# Designing a minibinder against the dinitrogenase iron-molybdenum cofactor protein

The target was a bacterial dinitrogenase iron-molybdenum cofactor protein.

Target sequence: MKVAFAIEAGDGLNAQVCPNFGRAPRFLIVDSKDNSTEVLENKAAQEAHGAGTGAAAMISKHGVQAIVAGRFGPKAFDALSAAEIAMYEAPADQTVKTVLVQIQAGTLKKL

Starting minibinder: SREEAEALREFRLRVTMAIIVFHHDMKEGKISPAFLERAAEELKKLLEEFEKASPGEYPRLKEEYKRLMEEFEKEAAEQSQ

Predicted structure:
Amino acid sequence: MKVAFAIEAGDGLNAQVCPNFGRAPRFLIVDSKDNSTEVLENKAAQEAHGAGTGAAAMISKHGVQAIVAGRFGPKAFDALSAAEIAMYEAPADQTVKTVLVQIQAGTLKKL
Amino acid sequence: SREEAEALREFRLRVTMAIIVFHHDMKEGKISPAFLERAAEELKKLLEEFEKASPGEYPRLKEEYKRLMEEFEKEAAEQSQ
């Protein structure tokens, strides 16, 4: 199972969640099969248009089941929903680790 | 059913995320490898039980998950001191 986090700069699970999914500079992908992490640069963030749909396509291609960000724009929401990727909203000032704790506790807002 | 599949996917996500957090804590030296192995085994057993359960059992299994996580978190805090 793979979960992606829209992140600002930072190391692994200590990275901070980014407020905007489509404009996030990077994604952290956590894979439960081997407890590995992978950092993905978000090339779509630099597009004048379609950053949200571009980011969604990139995340979908990596086989992600869930994505965390501060918020999702309507086009990103539609694209992620069509890909059957669960969306979680987290306060942007929280680390990936803090958000993981909230997911396992069942307290994170799911869209 | 669709509802059962969604409930299982959600519970699997929660168990998976708990194990990832414990693994991260073990790598940082906050808990022992033995603790991680025991916690992961117990959580995986609970997930297997959830996979076989009917929806009427879900509230009981979710409560057992909560109790188990509370015990693990208490024990982990004791190891960190």

Every structure and binding outcome here was computed, and nothing was measured experimentally.

## Around the target's Gln104

Trial 1 made M69A, which presumably left the binder far inferior to the starting design. Met69, on the binder's third helix, had only grazed the target's Gln104, yet with alanine no reliable pose emerged. So light a contact did not explain so large a loss.

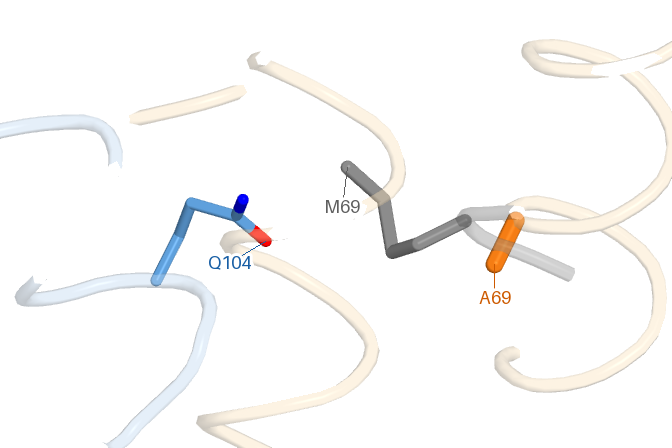
M69A near the target's Gln104, with the variant laid onto the earlier pose, the old side chain gray, the new one orange and target residues blue. Each close-up shows one of several predicted models, with close polar atoms joined by dashes; the discussion ignores those that don't recur across predictions.

In trial 2, R14K was predicted to weaken binding. Arg14, on the binder's first helix, had hydrogen-bonded to the backbone of the target's Gln104 and Ala105 and rested against Gln104 and Gly106. Lysine kept the charge but gave no trustworthy pose, suggesting that arginine's forked, hydrogen-donating tip mattered.

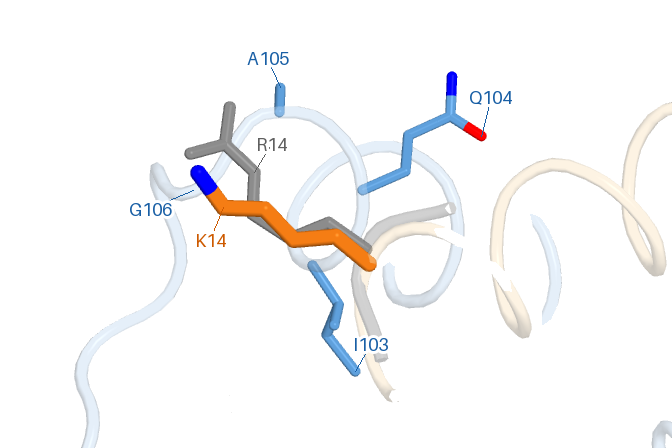
R14K beside the target's Gln104, Ala105 and Gly106.

With R14G in trial 3, the modelled complex appeared far less stable than with the starting design, and its pose was uncertain. Glycine removed the side chain that reached the target's backbone, and its flexibility may also have loosened the helix.

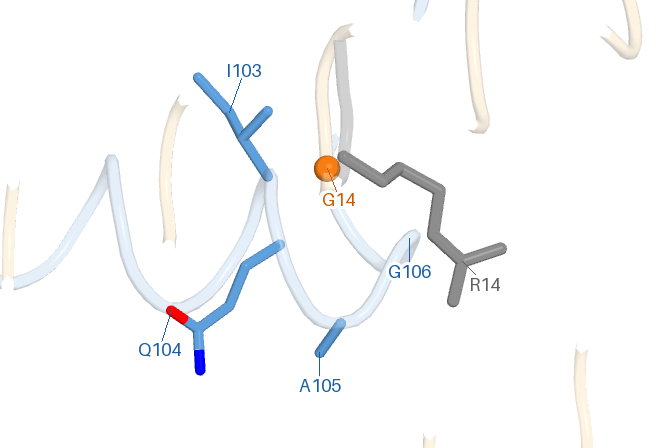
R14G beside the target's Gln104, Ala105 and Gly106.

## Along the binder's first helix

Trial 4 combined E6D, I20M, H23Y and E28H, presumably producing a far poorer binder than the starting design. Glu6 had formed a salt bridge with the target's Lys110, Ile20 had lain against its Val30 and Ser32, His23 had met its Asn35, and Glu28 had brushed its Lys97. The variant could not be placed reliably, and no single mutation could be blamed.

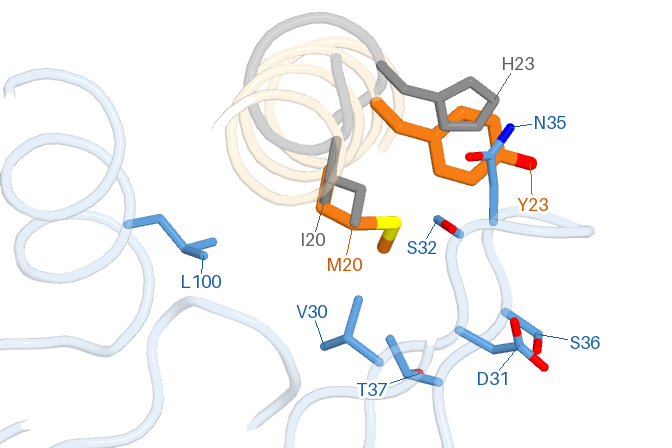
I20M and H23Y near the target's Val30, Ser32 and Asn35.

Trial 5, H24W, was expected to make binding weaker. The binder's His24 had sat against the target's Leu13 and Lys97. Tryptophan kept Leu13 but traded Lys97 for Gly12, so the larger ring perhaps fitted the site less well.

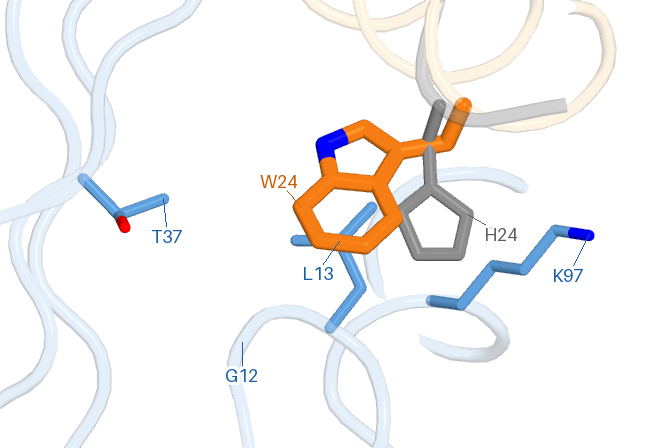
H24W with the target's Gly12, Leu13 and Lys97.

Carrying M17I in trial 6, the predicted complex looked less stable than with the starting design. Like methionine, isoleucine touched the target's Val3, Leu100, Ile103 and Gln104. However, the binder's Val21 lost contact with the target's Val101, and its Tyr65 lost a hydrogen bond to Gln104. The stiffer, branched side chain may have shifted how the binder sat.

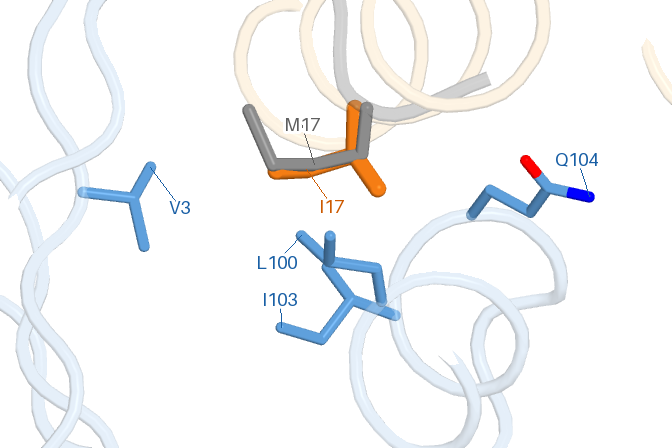
M17I among the target's Val3, Leu100, Ile103 and Gln104.

In trial 7, T16N presumably made the binder far superior to the starting design, and the variant became the best design so far. Asparagine kept threonine's contacts with the target's Met1 and Ser32 and added a hydrogen bond to Ser32, plausibly because its amide reached farther. Elsewhere, the binder's Met69 settled against the target's Gln104, while Tyr65 lost a hydrogen bond to that residue.

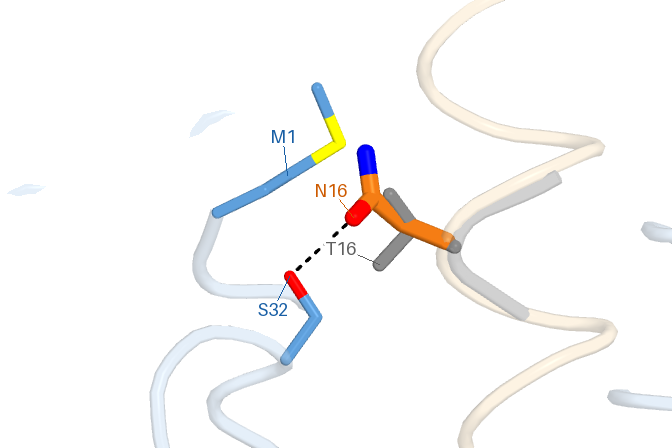
T16N beside the target's Met1 and Ser32.

## The binder's third helix

Trial 8 added Y65N and was predicted to bind more weakly than the T16N design. Tyr65 had leaned on the target's Gln104 and hydrogen-bonded to its backbone. Asparagine, probably too short, made no lasting contact. Hydrogen bonds from the binder's Arg14 to the target's Ala105, and from Asn16 to the target's Ser32, also disappeared.

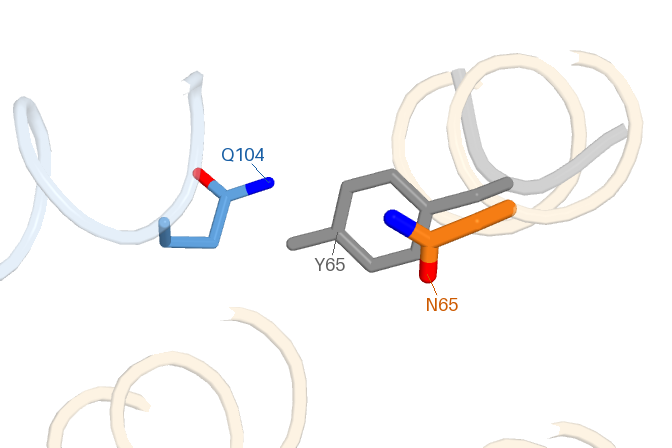
Y65N near the target's Gln104.

With M69S in trial 9, the computed complex appeared far less stable than with the best design so far. Met69 had rested on the target's Gln104, whereas serine made no steady contact, and the binder's Tyr65 stopped packing there too. Together with M69A, this suggested that a long side chain helped support this part of the interface.

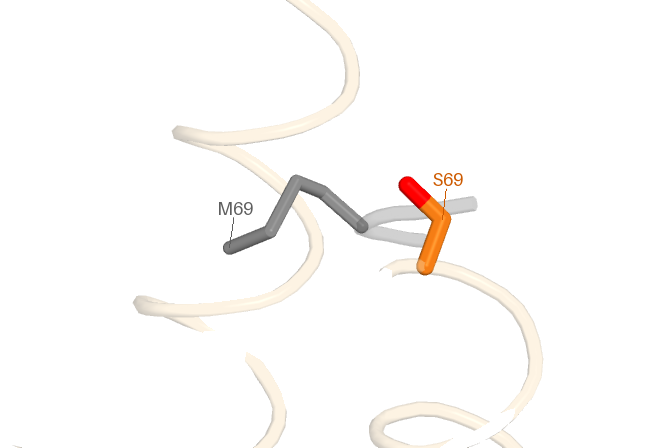
M69S, with the old binder laid onto the new pose and no target residue close enough to draw.

## The first helix and its neighbors

Trial 10 brought together E6Y, I20W, V21F and H23L, presumably leaving the binder far inferior to the best design so far. No dependable pose was found. Tyrosine could not replace Glu6's salt bridge to the target's Lys110, and leucine removed the polar ring beside its Asn35. The large rings at binder positions 20 and 21 may have crowded the target's Val30, Leu100 and Val101, though none of these effects was isolated.

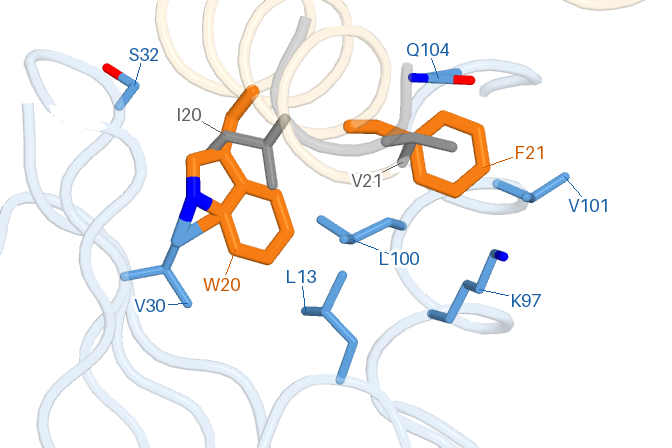
I20W and V21F near the target's Val30, Ser32, Leu100 and Val101.

Trial 11 tried R14K on the T16N design, and the prediction was weaker binding. This time a pose emerged: lysine lay against the target's Gln104 and Gly106 but lacked arginine's hydrogen bonds to the backbone of Gln104 and Ala105. Positive charge alone seemed insufficient.

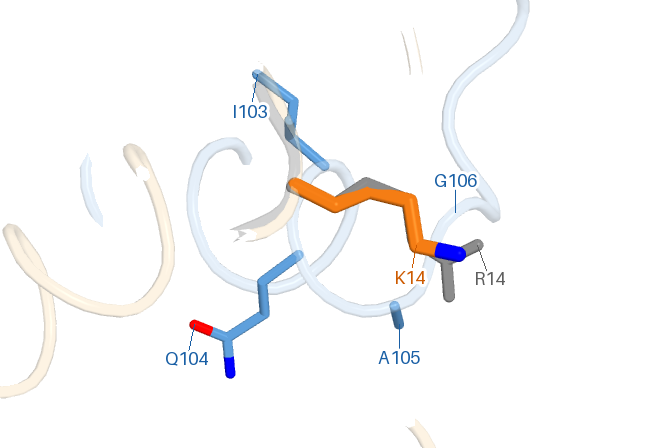
R14K beside the target's Gln104, Ala105 and Gly106.

Carrying I20V in trial 12, the modelled complex appeared more stable than with the best design so far, so this mutation was kept alongside T16N. Valine touched the target's Val30 and Ser32 just as isoleucine had. The contacts did not explain the gain, although one carbon fewer may have eased a tight fit.

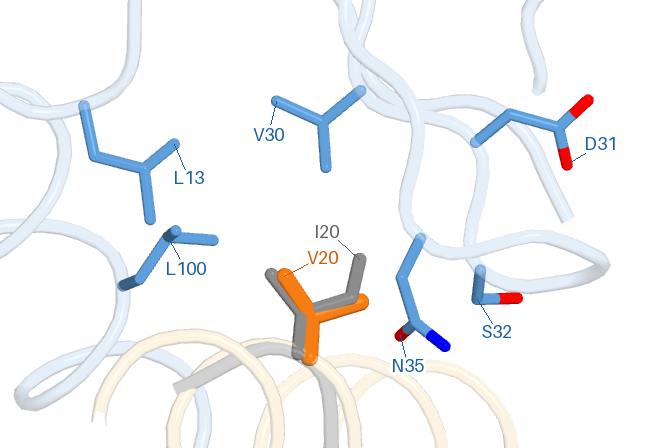
I20V near the target's Val30 and Ser32.

Trial 13 combined R14L, M17P, K30R and Y65F, which presumably made a much worse binder than the best design so far. The pose was unreliable. Leucine and phenylalanine lacked the groups with which Arg14 and Tyr65 had bonded to the target's backbone, and proline could have kinked the helix at Met17's hydrophobic contact. Arginine at binder loop position 30 retained a positive charge that had sat near the target's Lys97. Their separate effects remained unknown.

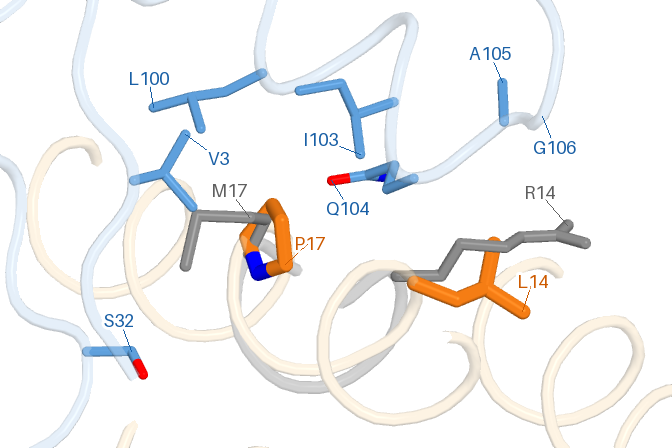
M17P and R14L near the target's Val3, Leu100, Ile103 and Gln104.

In trial 14, R12L, L13R, V20A and H24Q together were predicted to weaken binding greatly. They altered binder residues that had touched the target at Met1, Tyr88, Ile103, Val30, Ser32, Leu13 and Lys97, and no convincing pose remained. One plausible contributor was the charge introduced where the binder's Leu13 had met the largely nonpolar Met1, Tyr88 and Ile103.

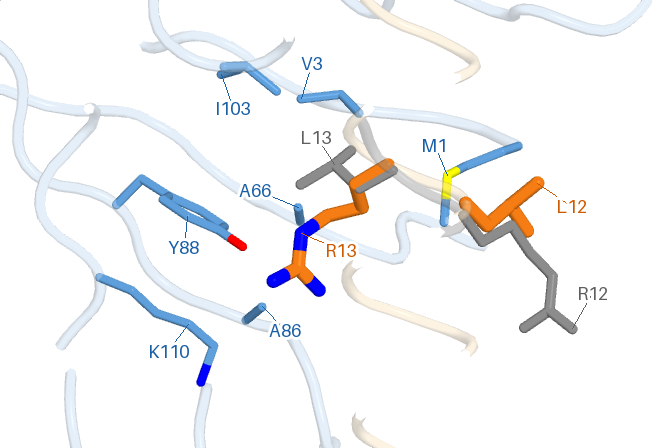
L13R and R12L near the target's Met1, Tyr88 and Ile103, with the variant laid onto the earlier pose.

With M17S, A18G, D25Y and Y65E in trial 15, the predicted complex looked far less stable than with the best design so far, and its arrangement was uncertain. The mutations removed Met17's hydrophobic bulk, the methyl and ring with which Ala18 and Tyr65 met the target's Gln104, and Asp25's salt bridge to the target's Lys97. Any of these could have contributed.

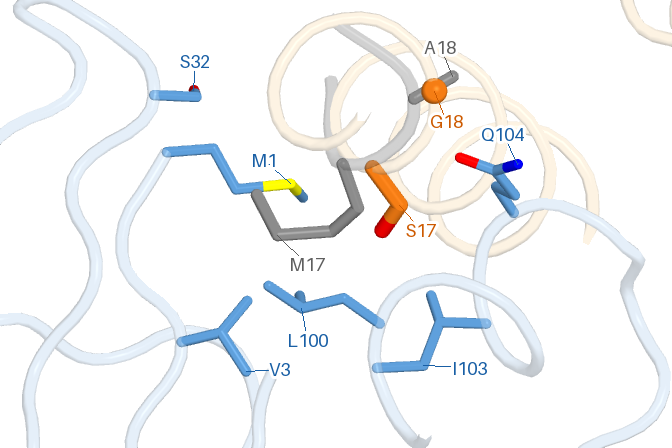
M17S and A18G near the target's Val3, Leu100, Ile103 and Gln104, with the variant laid onto the earlier pose.

## Around the target's Tyr88

Trial 16 made E10K, presumably leaving the binder inferior to the best design so far. The binder's Glu10 had skimmed the target's Tyr88, while lysine just reached the target's Lys110. Repulsion between like charges was a possible cause, though both contacts were faint.

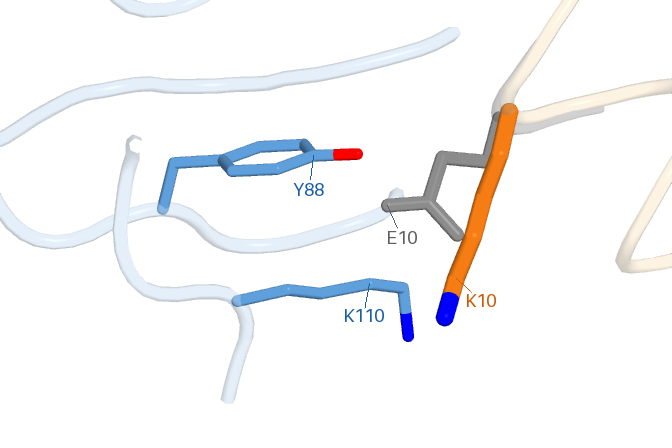
E10K near the target's Tyr88 and Lys110.

In trial 17, L13F, H23Y, K66N and E73M together were predicted to strengthen binding, and all were kept. Phenylalanine retained leucine's contacts with the target's Met1, Tyr88 and Ile103 and also reached Val3 and Ala66, perhaps filling that patch better. Tyr23 stayed against the target's Asn35, and binder position 66 still had no steady contact. Met73 gave up glutamate's hydrogen bond to the target's Gln104 and only brushed Val101.

The binder's His24 gained a hydrogen bond to the backbone of Asn35, and Tyr65 regained one to Gln104, while contacts from Arg12 to the target's Met1 and from His24 to its Lys97 were lost. No mutation could be credited alone. H23Y had also been part of trial 4, so it evidently suited at least some combinations.

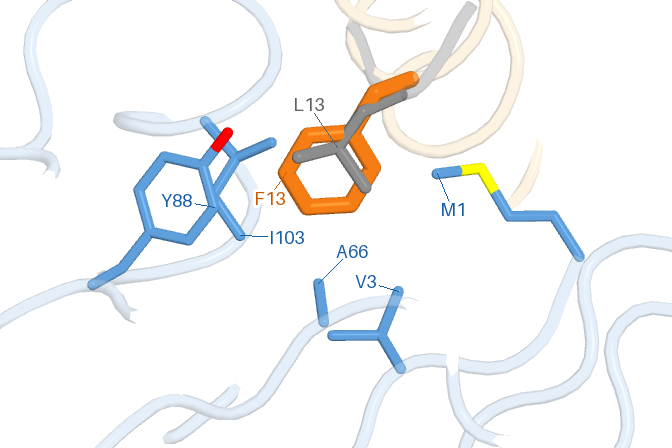
L13F among the target's Met1, Val3, Ala66, Tyr88 and Ile103.

## What this target wants from a binder

The best design overall carried L13F, T16N, I20V, H23Y, K66N and E73M. It had a confidently modelled interface and was predicted to bind far better than the starting design.

Final sequence: SREEAEALREFRFRVNMAIVVFYHDMKEGKISPAFLERAAEELKKLLEEFEKASPGEYPRLKEEYNRLMEEFMKEAAEQSQ

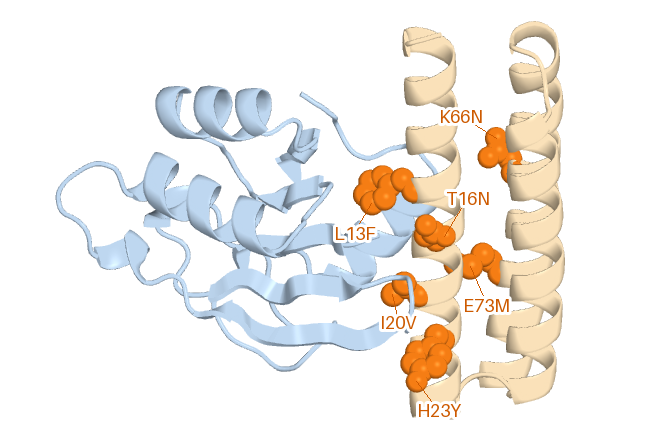
The final complex, with the target pale blue, the binder pale orange and side chains that differ from the start as orange spheres.

The predictions favored a hydrophobic stripe along the binder's first helix: flexible Met17 against the target's Val3, Leu100 and Ile103, compact Val20 against Val30, and Val21 against Leu100 and Val101. Phe13 extended the stripe, though it was tested only alongside other mutations.

Around the target's Gln104, they favored Arg14 and Tyr65 as hydrogen-bond donors to the backbone, with long Met69 beside them. Asparagine was preferred to threonine at binder position 16, although its hydrogen bond to the target's Ser32 was absent from the final model. At the edges, His24 outperformed tryptophan, and acidic residues paired with the target's lysines: Glu6 and Glu10 with Lys110, and Asp25 with Lys97.

The predictions argued against replacing Arg14, even with lysine, shortening the side chain at binder position 65 or 69, substituting isoleucine for Met17, or placing lysine at position 10 near the target's Lys110.